The surface that this binder covered on the transcriptional regulator MntR, from Spirochaetota, was made almost entirely of helices. Aromatic and aliphatic side chains lay at its centre, with lysines, arginines and glutamates around them. The binder, a 64-residue minibinder, met it mainly with three strands and nearby loops. Every structure and every effect on binding described here was predicted by computation, not measured.

Target sequence: MQRSGEDYLEAVLALSEEHEKVRTTDVALRLGVSKPSVTRAMRNLSDGGYIEQEAYGDIKLTEKGRIKAAQIYFRHKTITTFLHEILGVDPEVAEADACLIEHDISNETMEKLAIFMRKLEEQG

Starting binder sequence: DPLEVTFAEYERAVREFRRRYGRRIEDAVFAFFPDDDDPDYYVAGYFWRGPDGRTIIDVVRVRR

The two are predicted to dock like this:
Amino acid sequence: MQRSGEDYLEAVLALSEEHEKVRTTDVALRLGVSKPSVTRAMRNLSDGGYIEQEAYGDIKLTEKGRIKAAQIYFRHKTITTFLHEILGVDPEVAEADACLIEHDISNETMEKLAIFMRKLEEQG
Amino acid sequence: DPLEVTFAEYERAVREFRRRYGRRIEDAVFAFFPDDDDPDYYVAGYFWRGPDGRTIIDVVRVRR
């Protein structure tokens, strides 16, 4: 799955936690992109088995999609938390930088980062 | 590739996090990753953010 597809999938997960139903317009608004761009991305994600679209255009995560979206979400939130709460980076800058970092960082680095952050919390 | 876990693997990870964090598990996000160094293990991630802004991030290694 391409990096842009990961951004769309994460948006779908986030919206599904906020709304009972997720529509193309919701995704477009959240990501600041055109509706045709969302339609194309959803077709690609559907072809990859990450989402399904129901009769009235509702977007649903598949099991594969939910698993992948959760991985992306965890990476995003862990990196954002590190940058903001530990390094003191401004929240908006931390969010933007986390979006850039999360797609390229290894699982090993993510695990060790999470462990480090937990150890810091335990030390107070 | 997304890592699929069995129900038993999922339940074991959730049980460990419930033991550590109690009710905070209700709004937590769980994620599962392959262990890059050892294919016989998975890493289960836990993320929770409370209403006071406190954030809890943790991981546990799960034997496949």

Each variant was made from the running best, initially the starting design, and compared with it. All replacements were in the binder.

F33W/V43D scored far below the starting design. The binder's F33, on the first strand, had nestled among target residues Q71, F74, R75 and N107, while V43, on the second, rested against the target's E111. The variant could not be placed reliably on the target. Tryptophan may have been too large, or aspartate repelled by E111, but paired replacements leave the cause open.

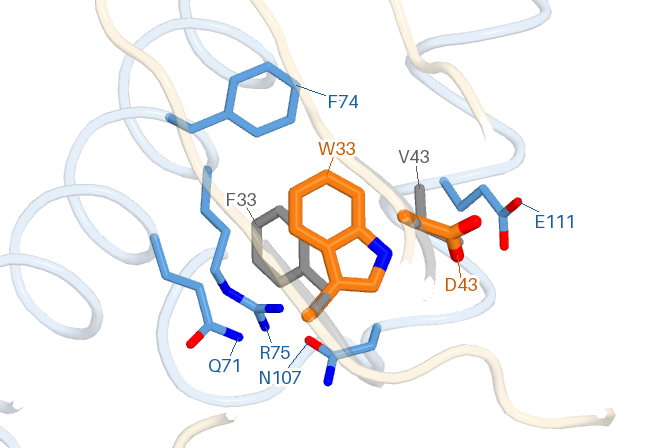
F33W/V43D is shown beside target residues Q71, F74, R75, N107 and E111, with old side chains gray, new ones orange and the target's residues blue. Only one of the repeated predictions is pictured each time, with dashes for its possible hydrogen bonds; the text counts only contacts that most of the models share.

P2T/F47R was predicted to bind much more weakly than the start. P2, in the binder's opening loop, had lain against the target's K64, I67 and K68, and F47, on the second strand, against Y73, F74 and K77. No dependable complex emerged. Arginine would bring positive charge close to K77, and threonine would give up proline's rigidity; either could have hurt.

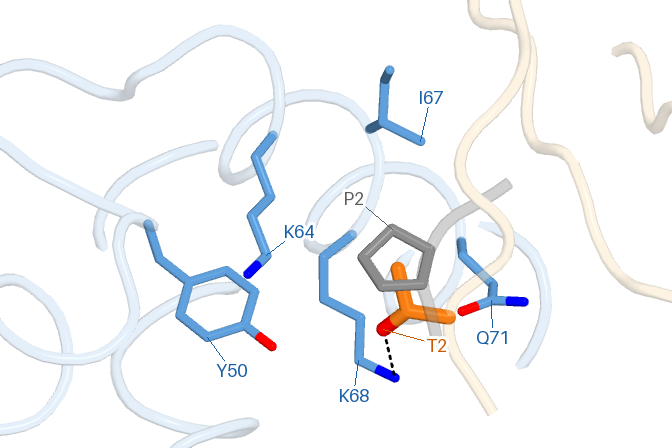
P2T is shown with target residues K64, I67 and K68.

With P2V/V29W, the design scored far below the start. The binder's V29, on the first strand, had leaned on the target's Y73, and the variant's position was uncertain. A bulky indole may not have fitted where valine had, although the loss of proline could also explain the result.

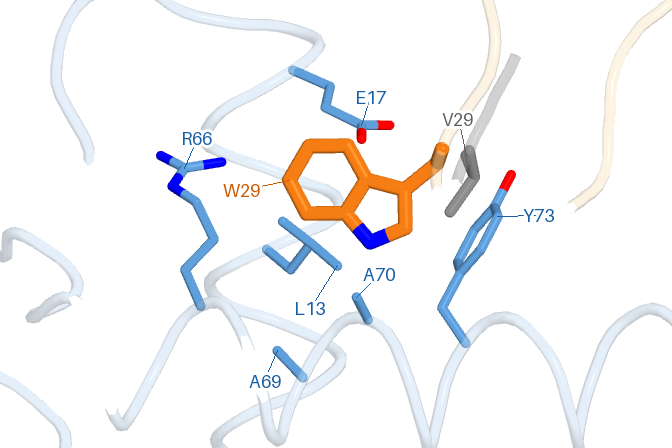
V29W is laid onto the earlier design's pose, near target residues A69, A70 and Y73.

P34Y/F47D brought a large drop in predicted binding. The binder's P34, on the first strand, had only grazed the target's N107, whereas F47 had covered part of the aromatic centre. The new contacts could not be established, but aspartate is a poor partner for aromatic rings, and burying its charge would probably be costly.

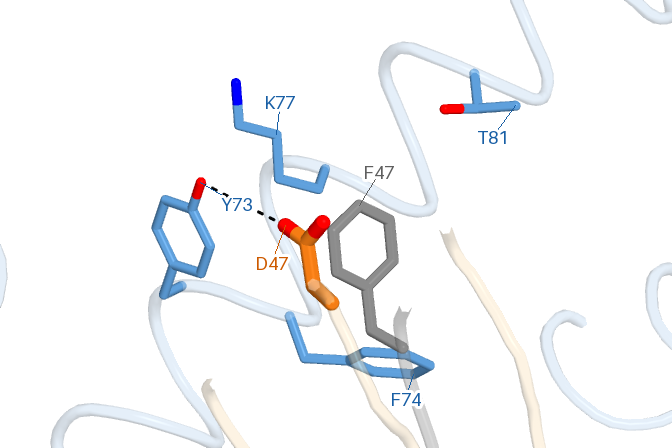
F47D appears among target residues Y73, F74, K77 and T81.

P2V/D58E also scored far below the start. On the third strand, the binder's D58 had formed a salt bridge with the target's R118. Glutamate keeps the charge but reaches farther, which can spoil such a pairing. With no trustworthy structure, and with proline removed as well, that remained a guess.

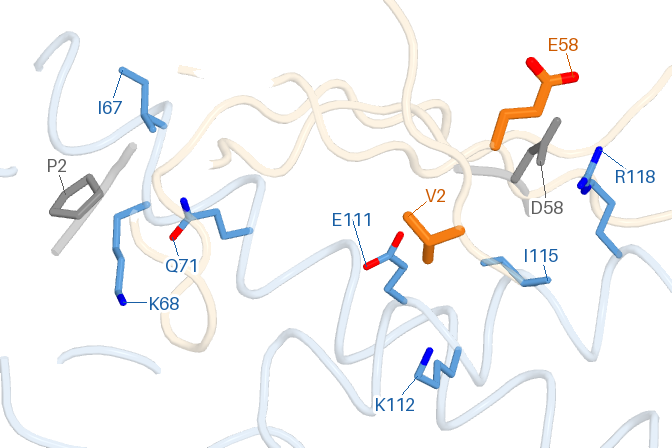
P2V/D58E is overlaid on the earlier design's pose, with target residues including I67, K68, I115 and R118.

D37N/F47L was predicted to bind more tightly than the start. The binder's loop residue D37 had held a negative charge near the target's E108; neutral asparagine merely brushed that glutamate, plausibly relieving repulsion. Leucine kept phenylalanine's contacts with the target's Y73, F74 and K77, though the binder's R49 now sat near the like-charged K77. Either replacement could have supplied the gain, and both were carried forward in the new running best.

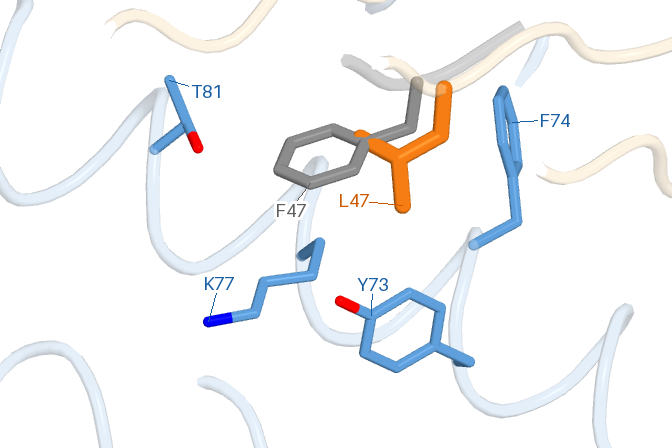
F47L is shown against target residues Y73, F74, K77 and T81.

L3E/D36E scored below that running best. In the opening loop, E3 exchanged leucine's faint contacts for a salt bridge with the target's K64, while the binder's P2 lost touch with K68. In another loop, where D36 had made little contact, E36 hydrogen-bonded to the backbone of the target's N107 and E108 but brought its charge near E108. Repulsion and lost packing may have outweighed the new polar bonds.

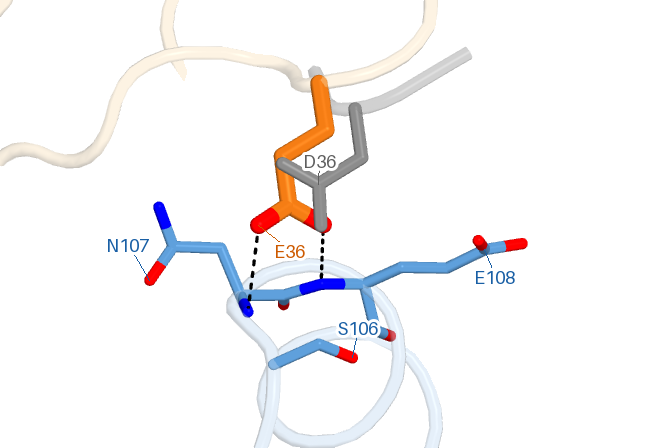
D36E is shown beside target residues S106, N107 and E108.

L3F/L47Y scored above the running best and took its place, so both replacements were kept. Phenylalanine, like leucine before it, only skimmed the target's I67 and Q71. Tyrosine lay against the target's Y73 and K77 but no longer F74, and the binder's R49 ceased to crowd K77. Less repulsion might have helped, but the contacts gave no clear explanation.

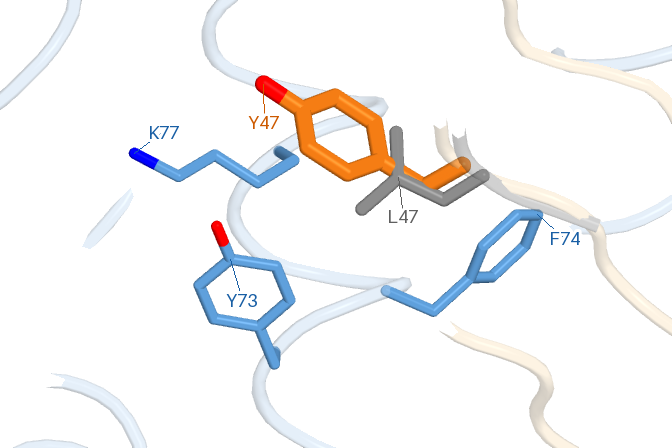
L47Y appears with target residues Y73, F74 and K77.

Predicted binding was much weaker with A31L/D36L. The binder's A31, on the first strand, had fitted against the target's A70 and F74, while D36 lay at the fringe of the interface. The variant found no convincing placement. A site that accommodates alanine's methyl group may lack room for leucine, although the loop replacement could have contributed.

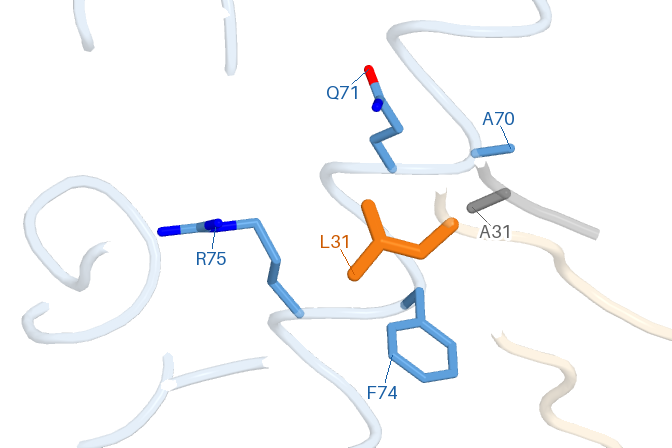
A31L is shown among target residues A70, Q71, F74 and R75.

F32M/R61Y scored far below the running best. On the first strand, M32 preserved the backbone hydrogen bond to the target's Q71. On the third, Y61 pressed against and hydrogen-bonded to the target's E111, which arginine had scarcely reached. Elsewhere, the binder's Y47 shifted from the target's Y73 to F74, its I57 took over from V59 against A114, and its R49 gained a salt bridge with E85. These contacts did not explain so large a loss; removing a positive charge near E111, or a ring that supported the binder's fold, might have mattered.

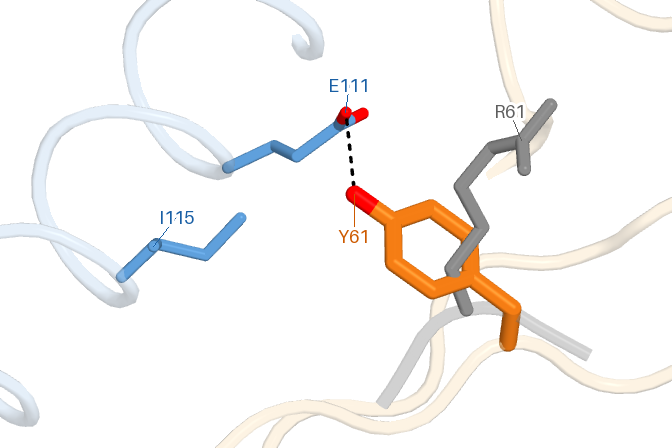
R61Y is shown next to target residues E111 and I115.

P2V/D58E, made this time in the updated running best, was predicted to bind far more weakly. The binder's P2 had still lain against the target's K64, I67 and K68, and D58 against R118, now without the salt bridge. Again no reliable complex was obtained, so the intervening replacements had not made this pair tolerable.

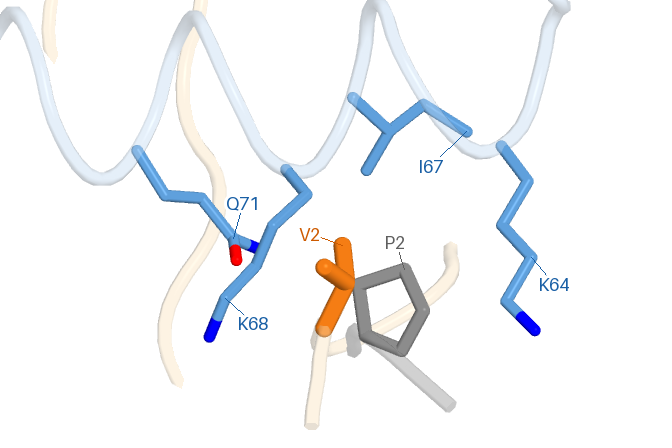
P2V is laid onto the earlier design's pose beside target residues K64, I67, K68 and Q71.

F33G/R54S scored far below the running best. Glycine removed the ring that had sat among the target's Q71, F74, R75 and N107, and serine removed a third-strand arginine that had formed a salt bridge with the target's E121. The variant had no well-defined position on the target. Either loss could have been responsible, and glycine also tends to destabilize strands.

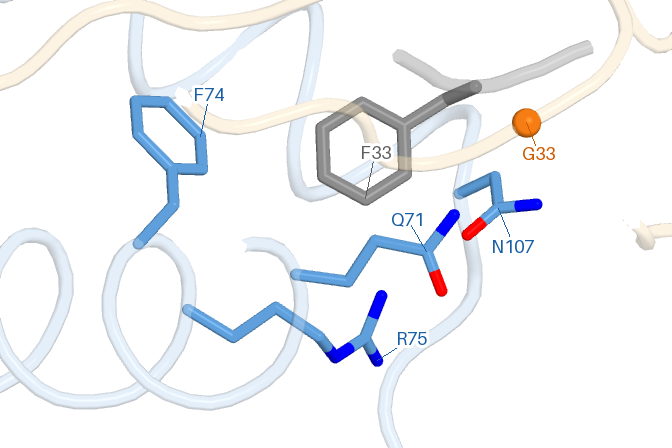
F33G is shown with target residues Q71, F74, R75 and N107.

The P34D/T55V variant was expected to bind more weakly than the running best. D34 made a backbone hydrogen bond to the target's N107, which the binder's D36 also engaged, and the binder's Y47 reached F74. On the third strand, V55 stayed as marginal as threonine had been near the target's T81, E85 and E121. The added contacts left the decline unexplained, though proline may have helped to shape the adjoining loop.

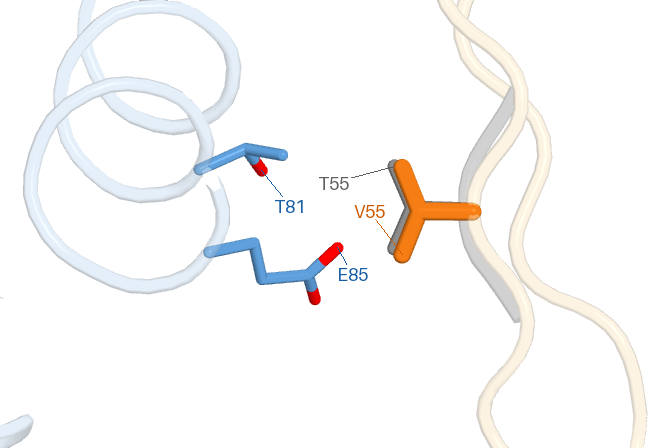
T55V appears near target residues T81 and E85.

D36E/V59M scored below the running best. The binder's V59, on the third strand, had touched the target's F74, A114 and I115; methionine lost I115. E36 gained hydrogen bonds to the target's N107 and the E108 backbone, but again approached E108's negative charge, and the binder's F33 lost contact with N107. Poorer packing, repulsion or both probably offset the new bonds.

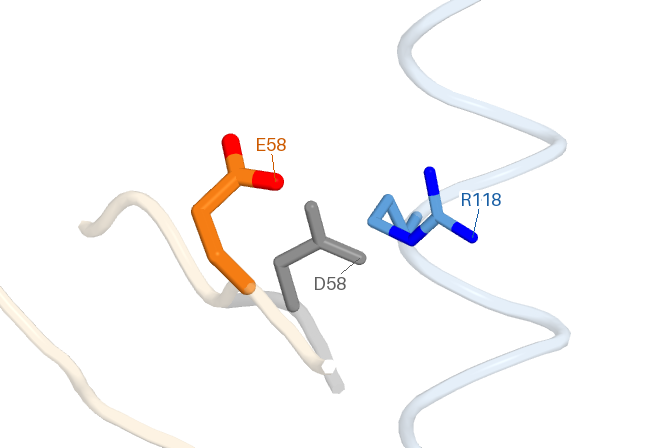
D58E is shown beside target residue R118.



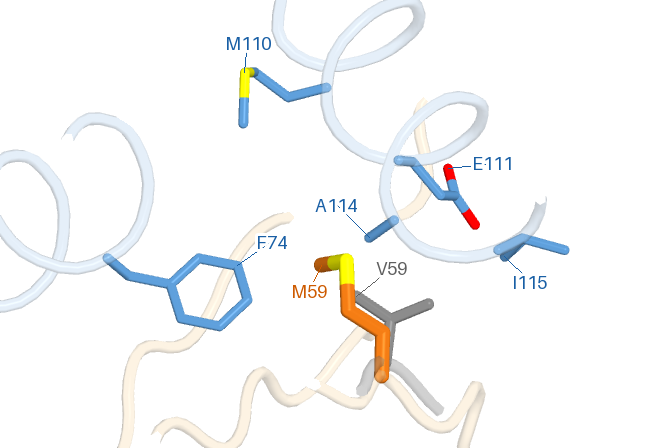
V59M is shown among target residues F74, A114 and I115.

Made just before that variant, from the same running best, F3L/D58E was predicted to bind much more weakly. The binder's F3 had only brushed the target's I67 and Q71, D58 had rested on the target's R118, and the new arrangement was unresolved. Leucine at position 3 had been compatible with a defined complex earlier, so suspicion fell on D58E, although it was never tested alone.

D36L/Y46L scored below the running best. L36 settled against the target's E108, and L46, on the second strand, stayed at the edge of the target's F74, as tyrosine had. The target's R118 gained a hydrogen bond with the backbone of the binder's V59, but also a like-charged neighbour in the binder's R20. That repulsion, or a greasy side chain beside a glutamate, may have been unfavorable.

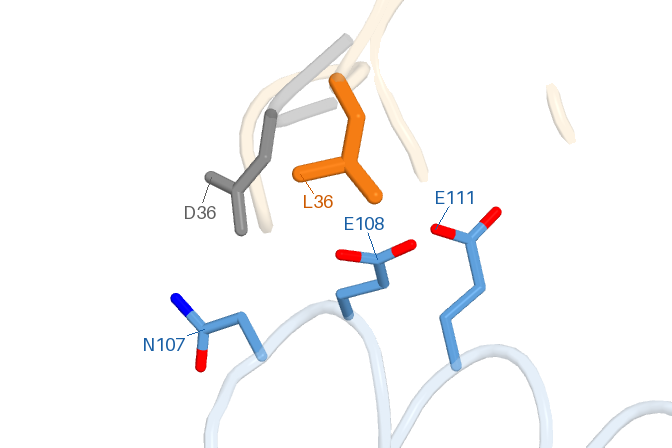
D36L is shown with target residues N107, E108 and E111.

F7E/Y47L was predicted to bind more tightly and became the running best, with both replacements retained. Position 7, in the binder's helix, had no lasting target contact before or after. Leucine regained the target's F74 while keeping Y73 and K77. The binder's D36 added a hydrogen bond to the backbone of N107, and its R49 returned near K77. Because swaps between leucine and tyrosine had accompanied gains in both directions, their partner replacements may have mattered more.

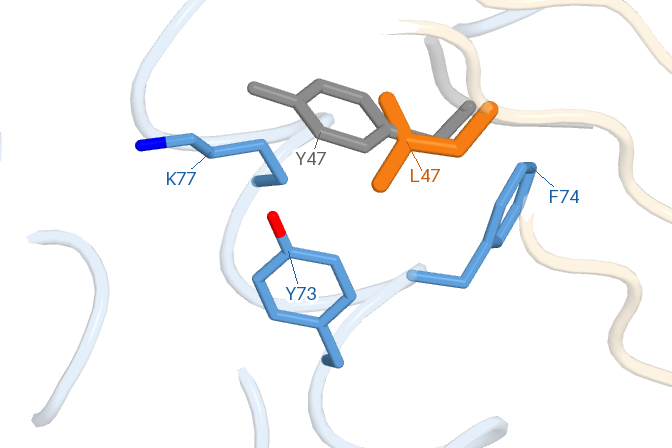
Y47L appears against target residues Y73, F74 and K77.

R49Q/I56W scored below the running best. Glutamine removed the second-strand charge near the target's K77 and made no persistent contact. On the third strand, tryptophan traded isoleucine's light touch on the target's R118 for one on E121. The contacts did not account for the loss, but removing a like charge was evidently no guarantee of a gain.

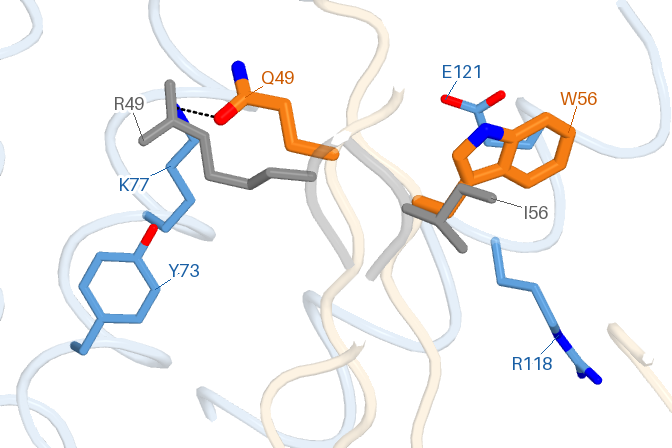
R49Q/I56W is shown with target residues Y73, K77, R118 and E121.

The best design overall was the variant made with F7E/Y47L, which differed from the start by L3F/F7E/D37N/F47L. It scored far above the starting design, and its interface was modelled with confidence.

Final binder sequence: DPFEVTEAEYERAVREFRRRYGRRIEDAVFAFFPDDNDPDYYVAGYLWRGPDGRTIIDVVRVRR

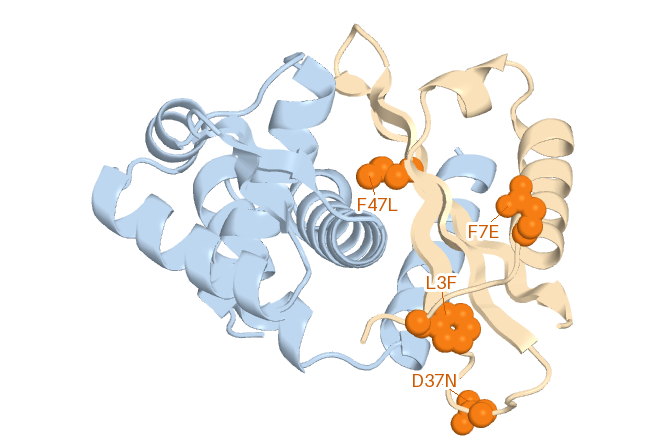
The whole final complex is shown with the target pale blue, the binder pale orange and the side chains that differ from the start as orange spheres.

The predictions favored a binder that laid a hydrophobic sheet over the target's F74 and its neighbours: small A31, aromatic F33, branched V29, I57 and V59, and leucine or an uncharged aromatic at position 47. Around this centre, the binder's P2 lay against the target's K64, I67 and K68, its V43 against E111 and its D58 against R118, while its F3 and F32 made backbone hydrogen bonds to Q71. Near the target's N107 and E108, the favored loop had short polar side chains, with D36 bonding to both and neutral N37 to E108.

The predictions disfavored variants that put charge at binder positions 43 or 47, added bulk at 29, 31 or 59, or replaced P2, F33, D36 or D58. Since replacements always came in pairs, these preferences remained inferences. Extra hydrogen bonds and salt bridges at the rim were repeatedly not enough to improve predicted binding.